The target is a MEKHLA domain-containing protein from Vibrio.

Target sequence: MKNVDLNNPFFIEHGKIIAQNYKSYFGHDLCNTTHEHIIQDLWQAPFAILSHGNQSDPIFNFGNETALKLFEMDFEDLTKLPSKYSAEPMVQEERDHLLQRVSQHGYIDDYCGIRIASTGRRFKLKNAIVFNLVDNNQQYYGQAAILKEWTYL

Starting minibinder sequence: MKMSFEELLEMFKEKNFTEKDVKELLRKSEEAGLSEEQQDRILKVFYEFLKEYFKKGGSYPFGLTGQDLFDVALKNFLKSQ

Backbone model:
Amino acid sequence: MKNVDLNNPFFIEHGKIIAQNYKSYFGHDLCNTTHEHIIQDLWQAPFAILSHGNQSDPIFNFGNETALKLFEMDFEDLTKLPSKYSAEPMVQEERDHLLQRVSQHGYIDDYCGIRIASTGRRFKLKNAIVFNLVDNNQQYYGQAAILKEWTYL
Amino acid sequence: MKMSFEELLEMFKEKNFTEKDVKELLRKSEEAGLSEEQQDRILKVFYEFLKEYFKKGGSYPFGLTGQDLFDVALKNFLKSQ
């Protein structure tokens, strides 16, 4: 299932950015570091990790092994997928509220929403963590999600 | 003076909007019944909003896009007219 070179400089830096931002918001490490590069620990994590880039129509730029299994995609396909196609449409009021919460806090730790795997299989997230990513220059880099619990619909 | 499409595109490219994205902003503004002057004004207002939004640590939550932010800005703009 692994279609990614984790020794690629982009992913090495990407893993650091995810981990740094997670710790900044939540005060503890996302994973115990057992490898030289945190991205290797994130790849093997028992929970799903996803992220998207800084485009105005965001595109996924990483999904670990657990995320690939959950969304039933290989890495190449996931990293070409606009994030909007992985979710059911929101009503306007729910959307506005979500945007307000993210702008106020930089993260959401109780997100519940319906996602759609590539096969059309629907699942509902429970208490998903979503947090903003900035790079080492404090520039908007994207957003990451941590998915630990879900219910198939 | 109304900005040209190329000027708008250059401005919004800085915020990672594509040409297609900018055309959609204009289409929504026109569909809402805004005059050319109002269309120019809402796009400038939205650009300034984007600058402040990301400066304060904003992002696009999963499933949402810059179009969603614009929908909010457009709604508020229409209320103020």

All structures and binding effects here are computed, not measured, and may be mistaken.

## Trial 1: Y53I

The starting design is the first template. Its Y53, in helix 3, rests against target S103. Predicted engagement of the target by the Y53I variant wanes sharply, and the mutation is dropped. No reliable binding arrangement emerges, perhaps because the shorter, branched isoleucine cannot fill the space of an aromatic ring.

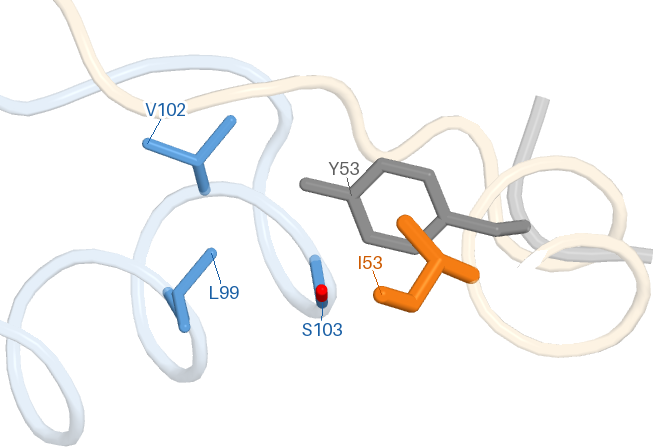
Y53I near target L99, V102 and S103, with the old side chain gray, the new one orange and target residues blue. These views use one predicted model apiece and draw its polar contacts as dashes; the text counts only contacts that most of the models share.

## Trial 2: F17T+G63Q

Both binder residues lie in loops: F17 touches target S56, and the G63 backbone hydrogen-bonds to target S83. For F17T+G63Q, the model expects binding to fall steeply, so the template stands. The variant cannot be placed with confidence. Lost aromatic bulk or crowding at the former glycine could be responsible.

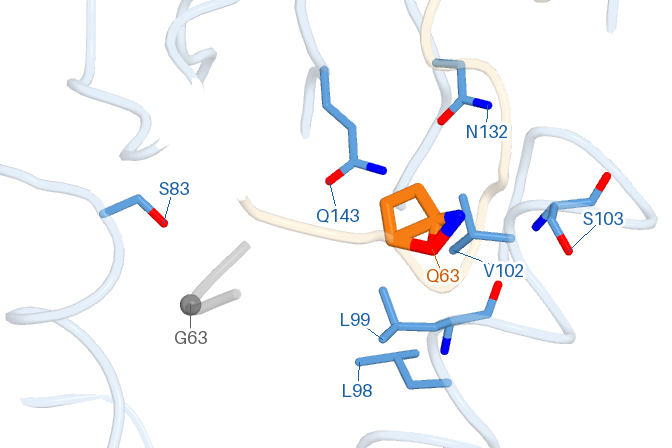
G63Q, overlaid on the template's pose, with target S83, L98 and Q143.

## Trial 3: S59R+Y60K

In the binder loop after helix 3, S59 hydrogen-bonds to target N132 and Q143. Y60 lies against target Q55, S56, P58 and Y140, while its backbone bonds to H52 and Y140. S59R+Y60K appears to impair predicted binding severely and is discarded. The modelled complex is uncertain, and adjacent long, positive side chains may suit this largely uncharged patch poorly.

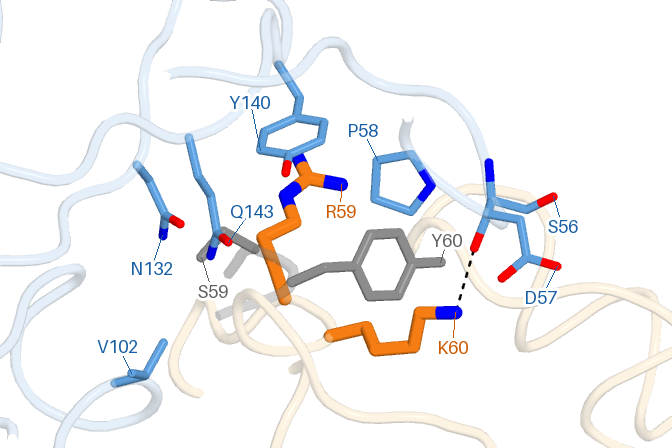
S59R and Y60K with target S56, P58, N132, Y140 and Q143.

## Trial 4: K15F+Y60I

Binder loop residue K15 only grazes target S56, while Y60 lies against target Q55, S56, P58 and Y140. Predicted engagement by the K15F+Y60I variant intensifies greatly, and it becomes the template.

F15 brushes target N54 and S56. I60 keeps the backbone bonds and the packing against target S56 and P58, but no longer leans on Q55 or Y140. Binder P61 and L64 lose contact with target V102 and L98, respectively. A compact hydrophobic residue may seat the loop better, but the contacts do not explain the gain, and neither mutation can be credited alone.

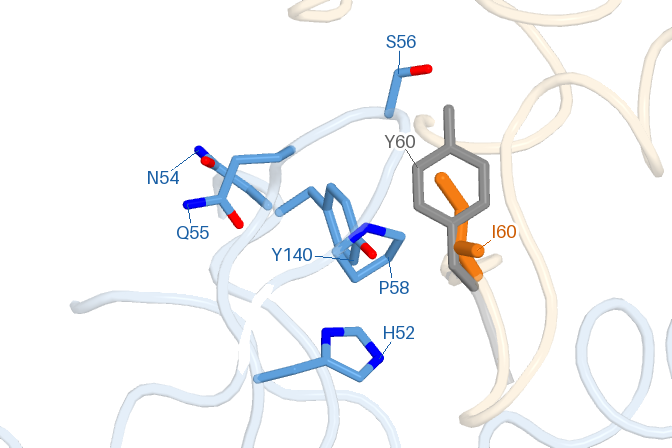
Y60I with target H52, Q55, S56, P58 and Y140.

## Trial 5: L43F

Binder L43, in helix 3, makes no lasting contact with the target. For L43F, the model expects binding to rise, and the mutation joins the template. F43 also stays off the interface, and the only addition, binder D21 near the like-charged target D57, does not explain the improvement. The larger ring may firm up the binder's own fold.

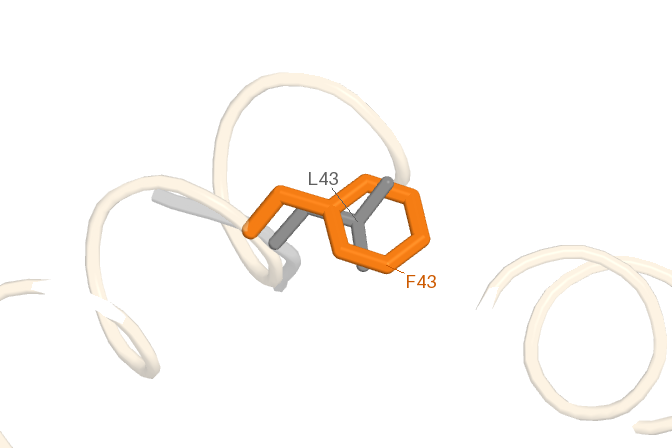
L43F, with no target residue close enough to be drawn.

## Trial 6: Y53F+D68Q

Binder Y53 touches target S103, and D68, in helix 4, forms a salt bridge with target R95. Y53F+D68Q appears to weaken predicted binding greatly, leaving the template unchanged. No dependable complex results. Neutral glutamine cannot keep the salt bridge, a plausible cause, although the missing tyrosine hydroxyl may also matter.

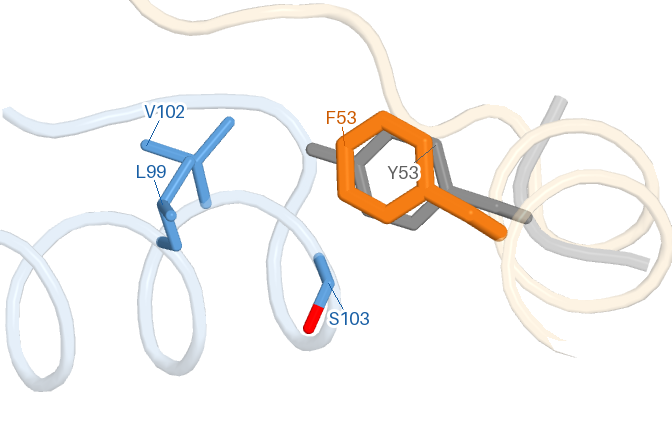
Y53F with target L99, V102 and S103.

## Trial 7: S59L+P61V

Binder S59 bonds to target N132 and Q143, and P61 sits on the hydrophobic face of a target helix, around L98 and L99. Predicted engagement by the S59L+P61V variant drops sharply, and it is set aside. Its placement is unresolved. Leucine may be too bulky, or the loop may need proline's rigidity.

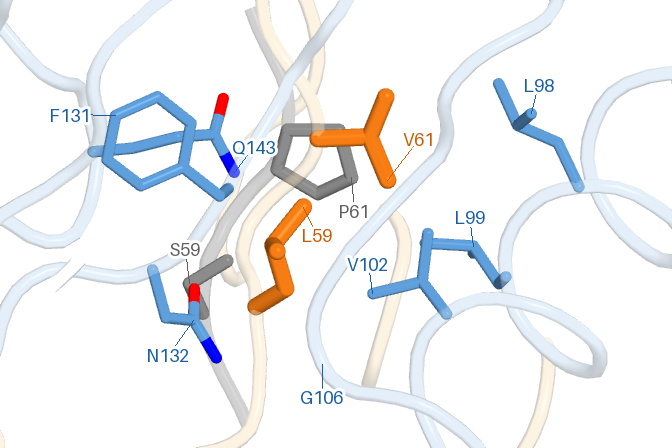
S59L and P61V with target L98, L99, V102, N132 and Q143.

## Trial 8: I60K+Q67N

Binder I60 rests on target S56 and P58, while Q67, in helix 4, has no stable target contact. For I60K+Q67N, the model expects a large fall in binding, and the template is retained.

K60 loses that packing, its backbone bonds to target Q143 instead of H52 and Y140, and N67 only skims target S56. Binder P61 trades target L99 for I108, and the binder F62 backbone switches from target Q143 to R115. The loop seems to slip, possibly because lysine replaces a hydrophobic anchor.

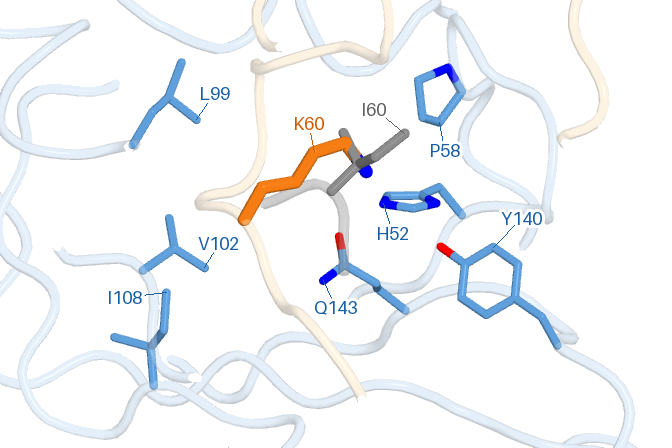
I60K, with the template overlaid on the new pose, near target H52, P58, Y140 and Q143.

## Trial 9: F62Q+D68N

Binder loop residue F62 fills a pocket lined by target L50, S51, H52, F60, V130, Q143, A144 and A145, and binder D68 pairs with target R95. F62Q+D68N appears to impair predicted binding heavily and is not kept. The model finds no convincing fit. Either a polar amide in the mostly nonpolar pocket or the loss of charge could account for this.

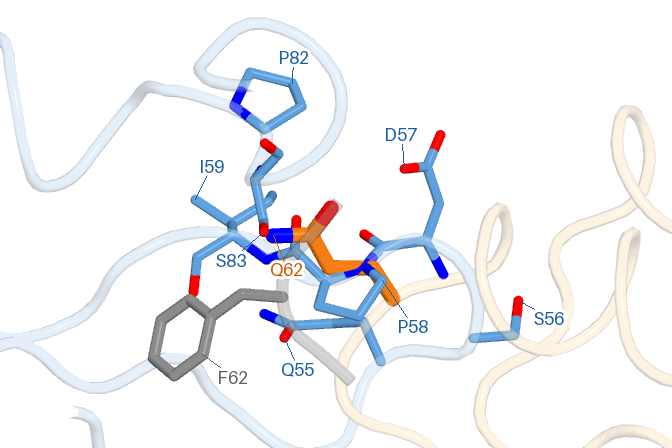
F62Q, overlaid on the template's pose, with target S56, D57, P58 and S83.

## Trial 10: S59G

Binder S59 hydrogen-bonds to target N132 and Q143 and packs against N132 and Y140. Predicted engagement by the S59G variant intensifies, making it the new template. G59 only lightly touches target V102, N132 and Y140, so the serine's hydrogen bonds seem dispensable. Glycine may relieve crowding or ease the turn, consistent with the poor predictions for the variants containing arginine or leucine here.

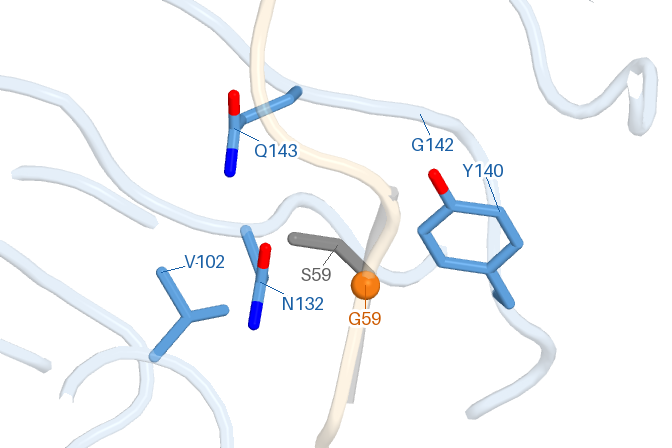
S59G with target V102, N132, Y140 and Q143.

## Trial 11: L69K+V72I

In binder helix 4, L69 lies against target L99, and V72 has glancing contact with target R95, D96 and L99. For L69K+V72I, the model expects binding to fall markedly, so neither mutation is adopted. No trustworthy arrangement is found. Lysine probably disrupts the leucine pairing, though added bulk at position 72 cannot be excluded.

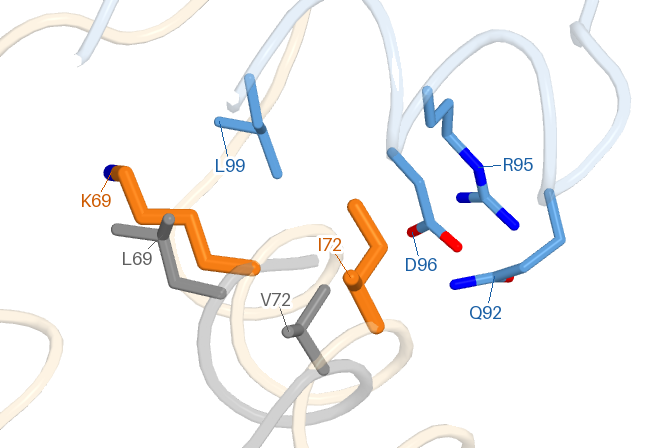
L69K and V72I with target Q92, R95, D96 and L99.

## Trial 12: T65Y

Binder T65, just before helix 4, nestles among target D57, P58 and K84. T65Y appears to reduce predicted binding drastically, and the template stays. The complex is no longer well defined, suggesting that tyrosine is too large for this niche.

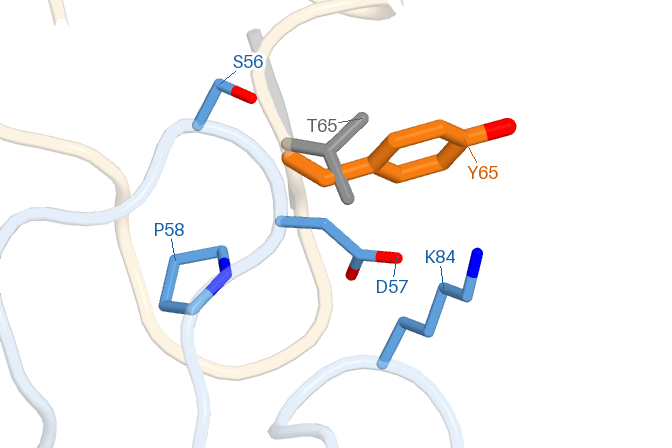
T65Y with target S56, D57, P58 and K84.

## Trial 13: F54L

Binder F54, in helix 3, meets target Y140. Predicted engagement by the F54L variant wanes steeply, so phenylalanine is retained. L54 still reaches Y140, and the contacts alone do not explain the loss. An aromatic ring may pair better with the tyrosine or better support the neighboring binder loop.

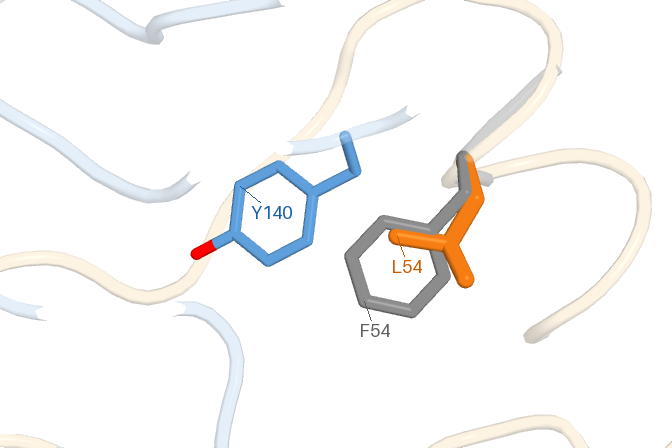
F54L with target Y140.

## Trial 14: I60K

Binder I60 packs against target S56 and P58, with backbone bonds to H52 and Y140. For I60K alone, the model expects a severe fall in binding, and isoleucine stays. The variant has no reliable placement. Lysine is therefore unfavorable even without a second mutation, suggesting that the site needs an uncharged packing surface, as tyrosine and isoleucine provide.

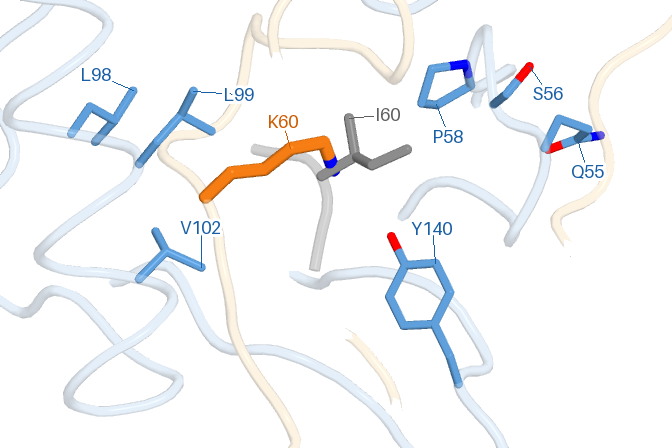
I60K, overlaid on the template's pose, with target Q55, S56, P58 and Y140.

## Trial 15: P61Q

In the current template, binder P61 contacts target L98, L99 and V102. P61Q appears to impair predicted binding greatly and is rejected. Q61 keeps L98 and V102 and hydrogen-bonds to target Q143 but loses L99, while binder K75 gains a bond to target Q92. The new bonds probably cannot replace proline's shape and backbone restraint, which the earlier valine also lacks.

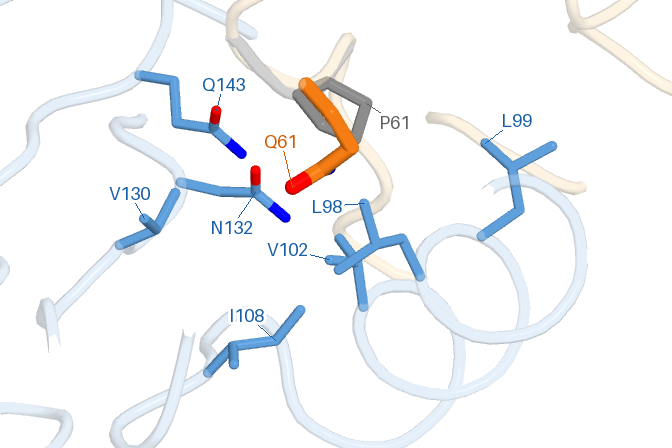
P61Q with target L98, L99, V102 and Q143.

## Trial 16: F17W+F62L

Binder F17 touches target S56, and binder F62 occupies the pocket around target H52, F60 and V130. Predicted engagement by the F17W+F62L variant declines sharply, and the template is kept.

W17 still meets target S56, though binder N16 loses its packing with target Q55. L62 retains target H52, F60 and A145 and adds a backbone bond to R115, but no longer packs against L50, S51, V130, Q143 or A144. An underfilled pocket is the likeliest cause, although tryptophan may contribute.

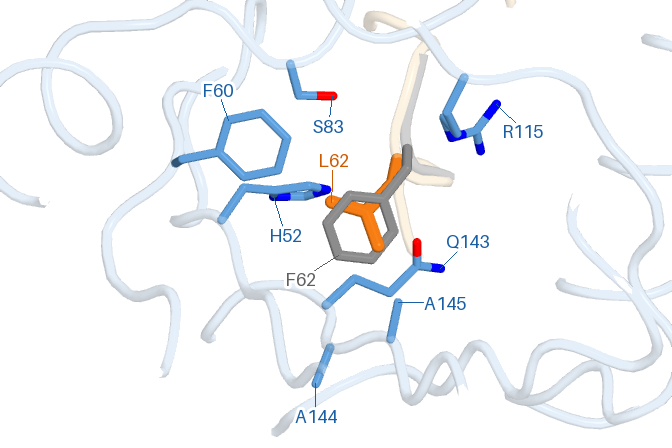
F62L with target H52, F60, R115, Q143 and A145.

## What the predictions favor

The best design carries K15F+L43F+S59G+Y60I. It has a confidently modelled interface and is predicted to bind much better than the starting design.

Final sequence: MKMSFEELLEMFKEFNFTEKDVKELLRKSEEAGLSEEQQDRIFKVFYEFLKEYFKKGGGIPFGLTGQDLFDVALKNFLKSQ

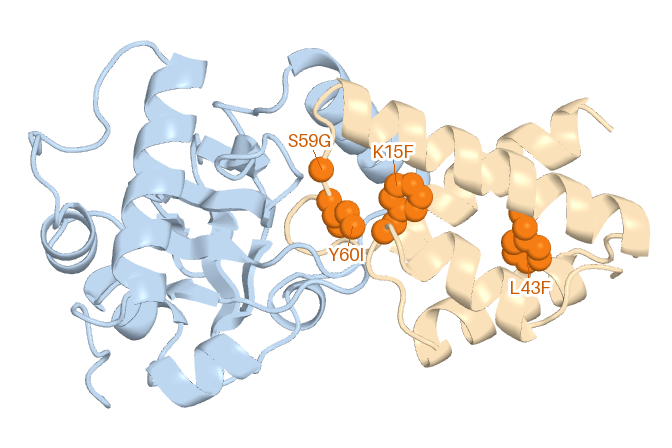
The final complex, with the target pale blue, the binder pale orange and side chains that differ from the start as orange spheres.

The predictions favor a binder whose loop at positions 59–65 fits the target closely. That means glycine at 59, an uncharged residue such as isoleucine at 60 against target S56 and P58, proline at 61 on target L98, L99 and V102, and a small residue at 65. Phenylalanine at 62 fills the main pocket, although it is only ever changed alongside another residue.

Around this loop, the favored binder keeps Y53 beside target S103 and F54 against target Y140, with F43 away from the interface. Binder N16, D21 and G66 hydrogen-bond to target S56. Binder L64 and L69 cover target L99, D68 and D71 pair with target R95, and K75 pairs with target D96, though the value of each of these contacts is not isolated.

The predictions argue against lysine at binder position 60, bulk at 65, and aliphatic replacements at 53 or 54. Paired mutations also caution against large residues at 59 or 63, a smaller or polar residue at 62, a neutral one at 68 and a positive one at 69. Overall, they favor shape and nonpolar fit in the loop over additional hydrogen bonds.